# Antibody substitutions against a WXG100 family protein

The target is a WXG100 family type VII secretion target from Eubacteriales.

Target sequence: MAEEKELYVVSAQLQALSEKLEGMQRTAAGCCDMLDQKAAELENFFAGRGGAALQKHFRRETECCREEMEGLHDYAERLQKIAAEYEAAEKENRNGAEGT

Starting antibody Fv, numbered sequentially along each chain: VH: DVQLQESGPSLVKPSQTLSLTCSVTGDVDIDADWSWIRKFPGNRLEYMGYVNSNGYPYYNPSLKSRISITRDTSKNQYYLDLNSVTTEDTATYYCANFALDYWGQGTLVTVSA VL: DIVLTQSPATLSVTPGNSVSLSCRASQSVKTRLHWYQQKSHESPRLLIKYADIRESGIPSRFSGSGSGTDFTLSINSVETEDFGMYFCQQSYRDPLTFGGGTKLEIK

Every structure and effect described here comes from computational prediction rather than measurement.

## Candidate 1

What is the binding consequence of heavy-chain D31S with light-chain Y50T?

Reduced binding is predicted, so the starting design remains the parent. Heavy-chain D31 (CDR-H1) forms a salt bridge with target K20. Light-chain Y50 (CDR-L2) hydrogen-bonds to target E22 and lies against E77 and Q80. The replacements lack the charge and the ring, respectively, but the candidate cannot be placed reliably, and either could be responsible.

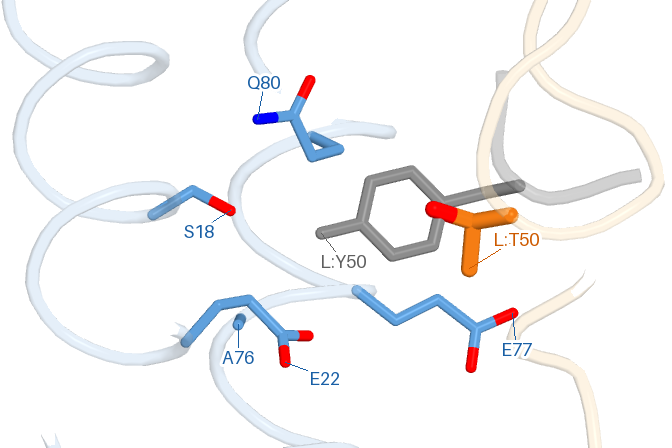
Light-chain Y50T, old side chain in gray and new in orange, with target S18, E22, A76, E77 and Q80 in blue. In every panel, a dashed line is a polar contact in that particular model; the text follows the consensus of the predictions, so the two can differ.

## Candidate 2

Should we worry about combining heavy-chain I30P with light-chain I53Q, R93K and D94S?

Yes, binding is predicted to worsen, and the parent stays. Light-chain I53 (CDR-L2) rests against target Q80 and K81. In CDR-L3, D94 pairs with target R26, while R93 sits near the like-charged target R66. Heavy-chain I30 makes no consistent contact. No dependable pose emerges, though glutamine may pack less well and proline may distort CDR-H1.

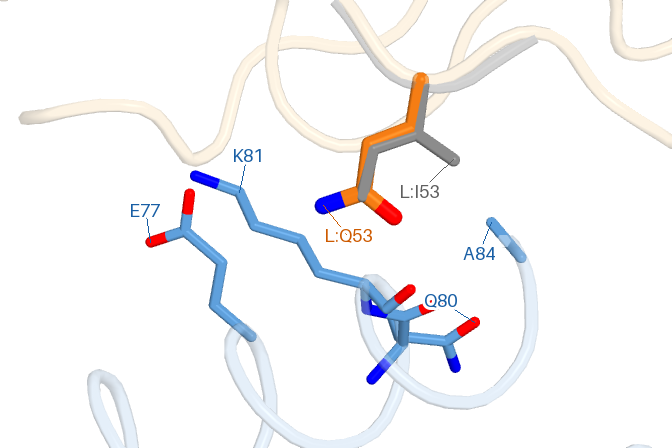
Light-chain I53Q, overlaid on the parent's pose, with target E77, Q80, K81 and A84.

## Candidate 3

Is heavy-chain N97Y with light-chain K49I, Y92M and L96D better, worse or the same for binding?

Worse, by prediction, and it is set aside without a reliable pose. Light-chain framework K49 hydrogen-bonds to target Q80. In CDR-L3, Y92 hydrogen-bonds to target E70 and, through its backbone, H73, while L96 lies against target R26. Heavy-chain N97 (CDR-H3) has no lasting contact. Losing polar groups and greasy packing together could explain the drop.

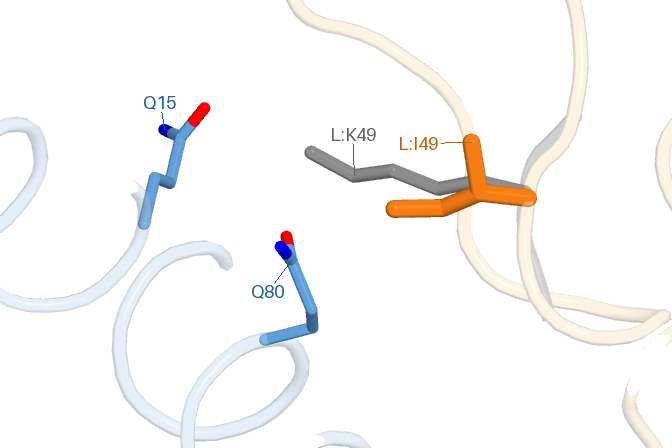
Light-chain K49I, overlaid on the parent's pose, with target Q15 and Q80.

## Candidate 4

What does heavy-chain A99L do to binding?

Predicted binding is essentially unaltered, so the parent stays. This CDR-H3 alanine touches target E19, and leucine reaches E22 as well. Meanwhile, light-chain T31 loses its packing against target E77, and light-chain Y92 its backbone bond to target H73, perhaps offsetting the gain.

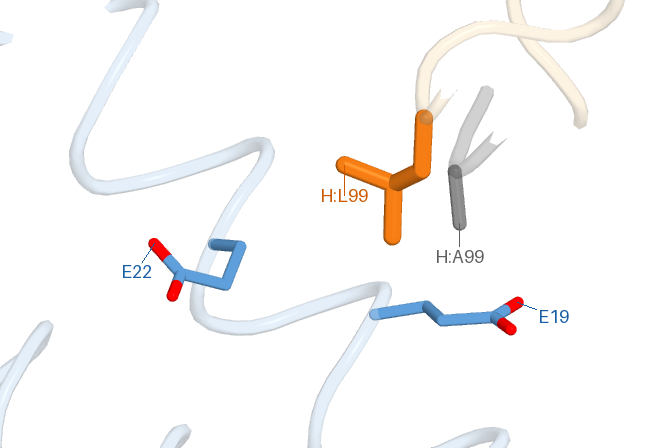
Heavy-chain A99L with target E19 and E22.

## Candidate 5

Is light-chain D94S a cause for concern?

No, it is predicted to leave binding about level, and the parent is retained. The salt bridge and packing with target R26 disappear, and serine only grazes target D33. Light-chain R32 also loses a hydrogen bond to target H73. The bridge appears dispensable, so this substitution alone is unlikely to explain candidate 2.

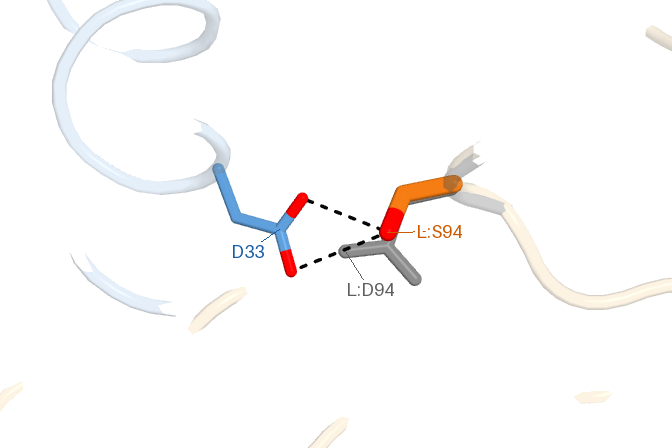
Light-chain D94S, with the parent overlaid on the new pose, near target D33.

## Candidate 6

Does light-chain S56R make binding better, worse or the same?

About the same in the model, so it is not adopted. This CDR-L2 serine only brushes target E87, whereas arginine lies against Y8 and E87 and forms a salt bridge with E90. At the interface's edge, water may compete well enough to cancel the benefit.

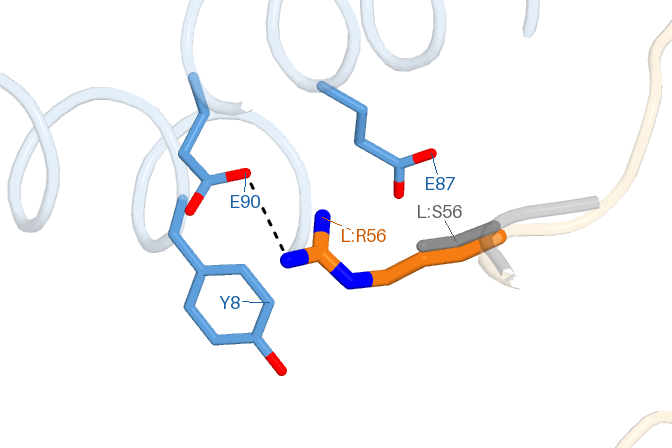
Light-chain S56R with target Y8, E87 and E90.

## Candidate 7

How do light-chain R32E and Y92I together affect binding?

Weaker binding is predicted, with no dependable pose, and the parent stands. R32 (CDR-L1) packs against target H73, hydrogen-bonds to its side chain and backbone, and pairs with target E77. Glutamate would plausibly be repelled by this acidic stretch. Isoleucine also removes the hydroxyl that Y92 offers target E70, so the cause is not isolated.

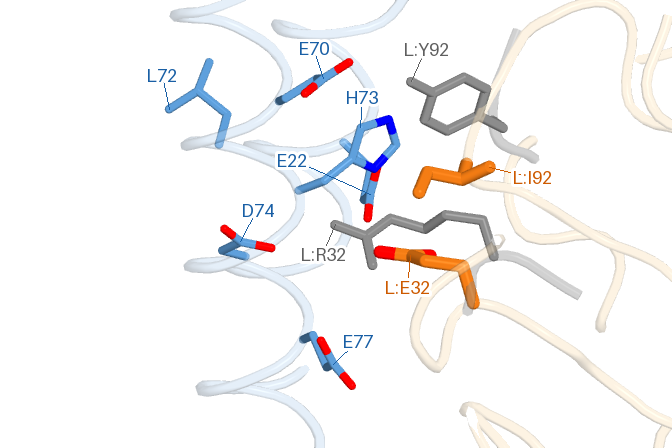
Light-chain R32E and Y92I with target E22, E70, L72, H73, D74 and E77.

## Candidate 8

Should we worry about heavy-chain Y50E and F98W with light-chain K30H and T31N?

Yes, modelled binding declines, and the parent is kept. Heavy-chain Y50 (CDR-H2) lies against target R26 and hydrogen-bonds to T27, while heavy-chain F98 (CDR-H3) covers target E22, G23 and R26. In CDR-L1, K30 pairs with target E70, and T31 hydrogen-bonds to target E77. Tryptophan may crowd the helix, but the uncertain pose leaves this untested.

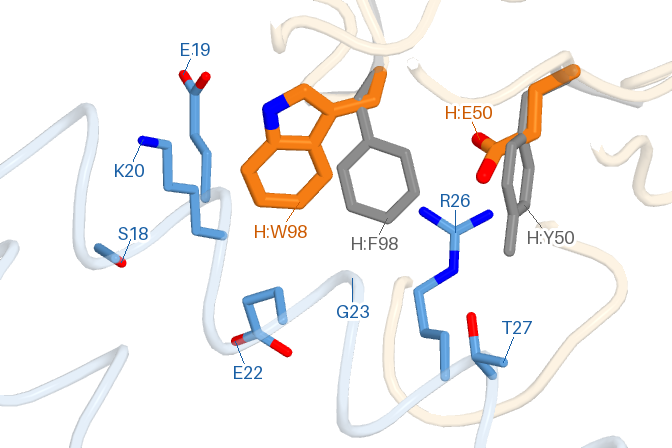
Heavy-chain F98W and Y50E, overlaid on the parent's pose, with target E19, E22, G23, R26 and T27.

## Candidate 9

Is heavy-chain D31E and Y50H with light-chain K30T and R93Y better, worse or the same?

About the same, by prediction, so nothing carries forward. Heavy-chain E31 keeps the bridge to target K20, but H50 loses target T27 and scarcely reaches R26. Light-chain T30 gives up the bridge to target E70, and Y92 loses its bond there too. Removing light-chain R93 ends a like-charge pairing with target R66, which may compensate.

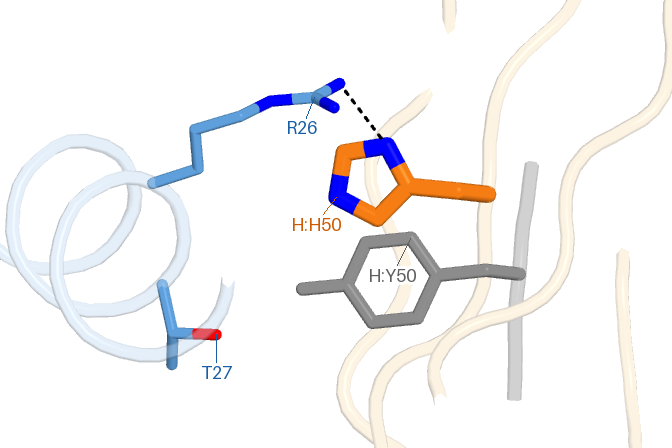
Heavy-chain Y50H with target R26 and T27.

## Candidate 10

What is the binding consequence of light-chain S56M?

Little change is predicted, and the parent stays. Like arginine, methionine reaches beyond serine to lie against target Y8 and E87. Light-chain T31's packing on target E77 and Y92's backbone bond to target H73 are lost. Neither a charged nor a greasy extension seems rewarded here.

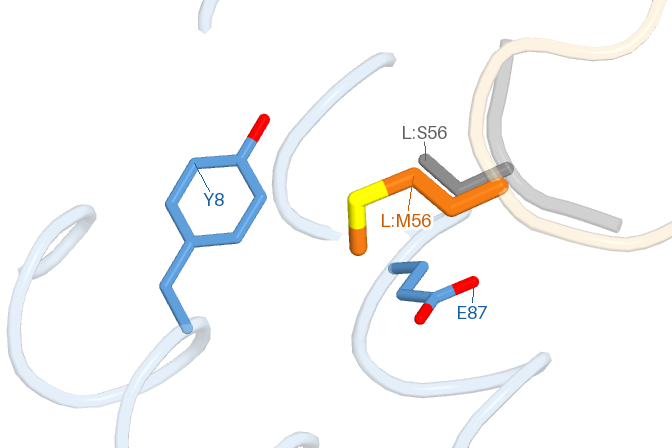
Light-chain S56M with target Y8 and E87.

## Candidate 11

Are heavy-chain D31T and A99G with light-chain D52S and R93L a cause for concern?

No, computed binding holds roughly steady, and the parent is unchanged. Heavy-chain T31 replaces the salt bridge to target K20 with a hydrogen bond, and G99 trades packing on target E19 for a backbone bond. Light-chain S52 (CDR-L2) loses a faint touch on target K81, and L93 removes the repulsion from target R66. The light-chain contacts lost in candidate 10 go again. Heavy-chain position 31 apparently can do without a charge, casting suspicion on light-chain Y50T in candidate 1.

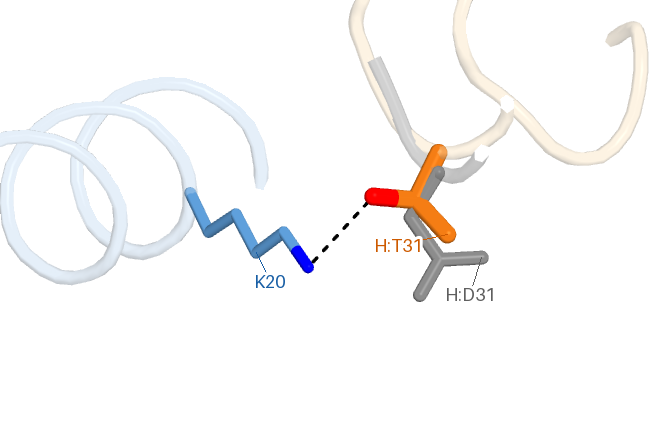
Heavy-chain D31T with target K20.

## Candidate 12

Do light-chain R32T, Y50E, S91T and D94P make binding better, worse or the same?

Worse in the model, with no trustworthy pose, so they are dropped. Threonine cannot reproduce R32's bridge to target E77, and Y50E puts an acid where the ring meets target E22 and E77. In CDR-L3, S91 only skims target H73, and proline removes D94's bridge to target R26. Charge mismatch is a plausible, unproven cause.

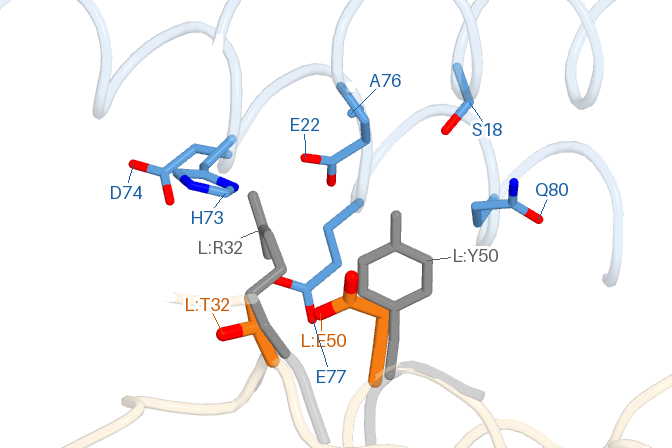
Light-chain Y50E and R32T, overlaid on the parent's pose, with target E22, H73, D74, E77 and Q80.

## Candidate 13

What does heavy-chain F98L do to binding?

Enhanced binding is predicted, and this candidate becomes the parent. Phenylalanine touches target E22, G23 and R26, while leucine keeps only R26. Heavy-chain D29 gains a salt bridge with target K20, although light-chain T31's packing on target E77 and Y92's backbone bond to target H73 disappear. A smaller side chain may seat the antibody better, consistent with the decline when tryptophan was included in candidate 8.

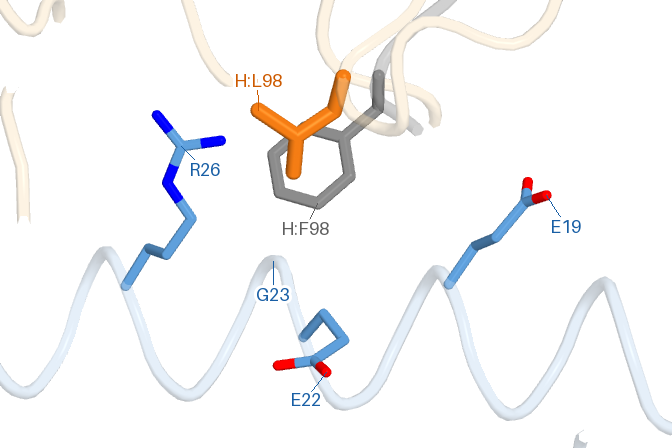
Heavy-chain F98L with target E19, E22, G23 and R26.

## Candidate 14

Should we worry about light-chain R32Y, Y50N, D52W and I53D together?

Yes, binding is predicted to worsen sharply, and candidate 13 remains the parent. In that parent, light-chain R32 packs on target H73 and bridges to D74. Light-chain Y50 meets target E22, E77 and Q80, D52 pairs with target K81, and I53 lies against target Q80 and K81. Stripping charge pairs and packing from one patch probably undermines it, though no reliable pose shows how.

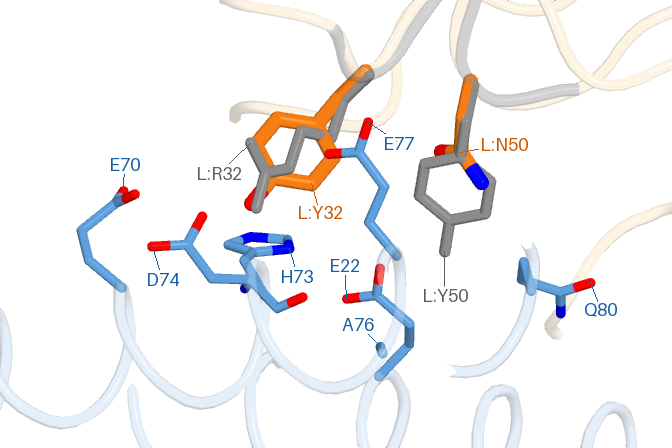
Light-chain R32Y and Y50N, overlaid on the parent's pose, with target E22, H73, D74, E77 and Q80.

## Candidate 15

Is heavy-chain D29I with light-chain Y92S better, worse or the same?

Better, by prediction, and both substitutions enter the new parent. Heavy-chain I29 (CDR-H1) gives up the bridge to target K20 and makes no consistent contact. Light-chain S92 loses the hydrogen bond to target E70 and only brushes H73. These contacts do not explain the gain, and neither substitution can be credited alone.

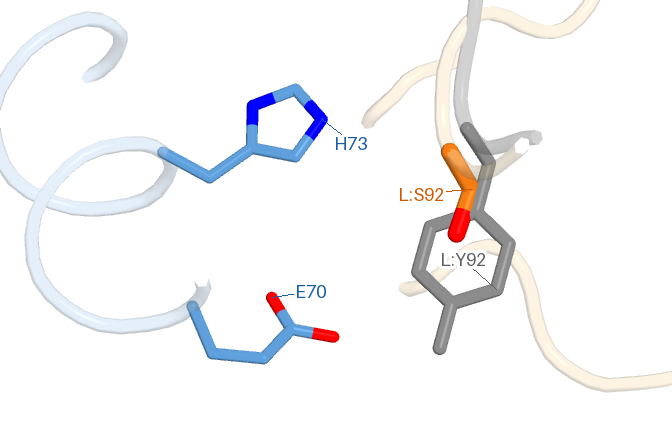
Light-chain Y92S with target E70 and H73.

## Candidate 16

What is the binding consequence of light-chain E55A?

Predicted binding is largely unaltered, so candidate 15 remains the parent. Neither residue at this CDR-L2 position keeps contact with the target. Heavy-chain I30 newly touches target A16, without evident benefit.

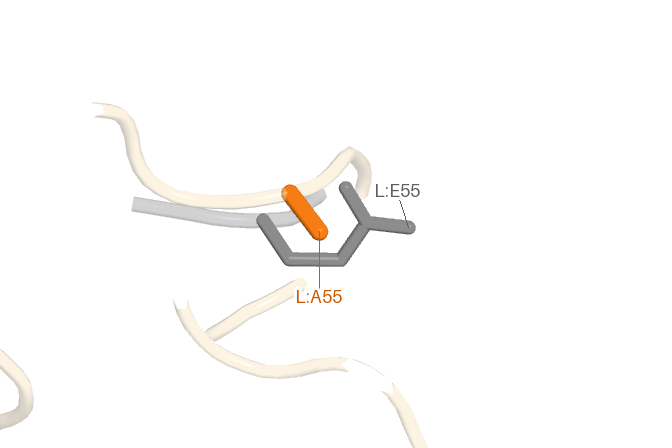
Light-chain E55A, with no target residue close enough to draw.

## Candidate 17

Is heavy-chain A99L with light-chain V29I, L33V and E55A a cause for concern?

No, it is expected to enhance binding, and all four are kept. Heavy-chain L99 again extends from target E19 to E22, and neighbouring L98 gains packing and a backbone hydrogen bond with E19. Light-chain positions 29 and 33 (CDR-L1) and 55 make no lasting target contact before or after. A99L and E55A each changed little alone, in earlier parents, so the gain may reflect their new context or subtle loop reshaping.

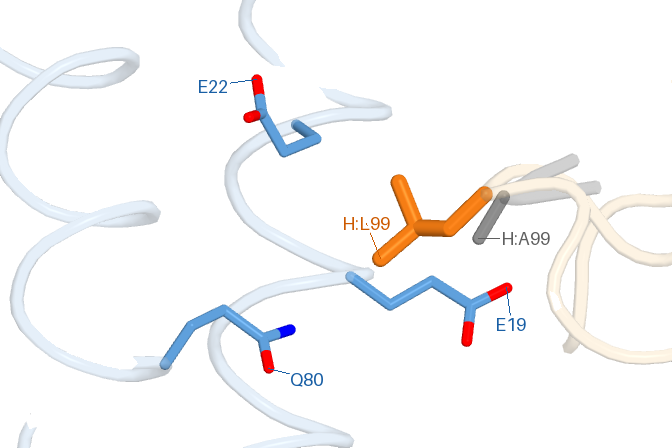
Heavy-chain A99L with target E19, E22 and Q80.

## The final design

Candidate 17 is the best overall, with far better predicted binding than the start and a moderately confident interface. It carries heavy-chain D29I, F98L and A99L, and light-chain V29I, L33V, E55A and Y92S.

Final sequence: VH: DVQLQESGPSLVKPSQTLSLTCSVTGDVIIDADWSWIRKFPGNRLEYMGYVNSNGYPYYNPSLKSRISITRDTSKNQYYLDLNSVTTEDTATYYCANLLLDYWGQGTLVTVSA VL: DIVLTQSPATLSVTPGNSVSLSCRASQSIKTRVHWYQQKSHESPRLLIKYADIRASGIPSRFSGSGSGTDFTLSINSVETEDFGMYFCQQSSRDPLTFGGGTKLEIK

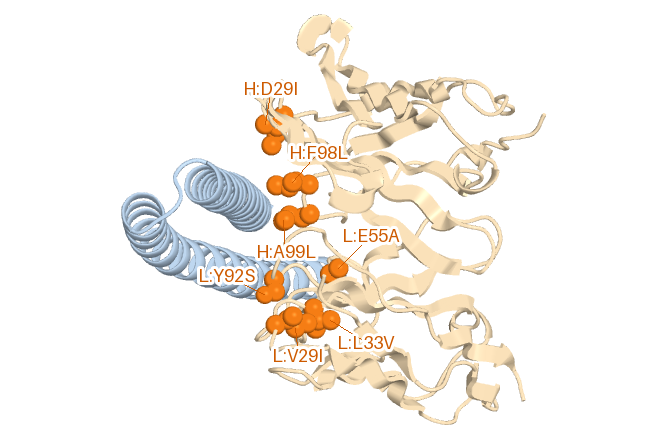
The final complex, target in pale blue and antibody in pale orange, with side chains that differ from the start as orange spheres.

## What the target wants

Along the target helix bearing E19, E22 and R26, the predictions favor moderate hydrophobic bulk. Leucine at heavy-chain 98 is the only improvement traced to a single substitution, and leucine at 99 fits beside it. Heavy-chain Y47 and Y50 and light-chain L96 meet target R26, while heavy-chain 31 reaches target K20 with either an acid or threonine.

At the acidic patch around target E70, D74 and E77, they favor positive charge, supplied by light-chain R32 and the more replaceable K30. Next to it, light-chain Y50 provides a ring and a hydroxyl, K49 hydrogen-bonds to target Q15 and Q80, and I53 packs against target Q80 and K81.

The predictions argue against replacing light-chain R32 or Y50, especially with acids, and against enlarging heavy-chain 98, although those changes were only tried in combinations. Extra contacts at light-chain 56 bring no clear predicted gain, and the salt bridge at light-chain 94 appears optional.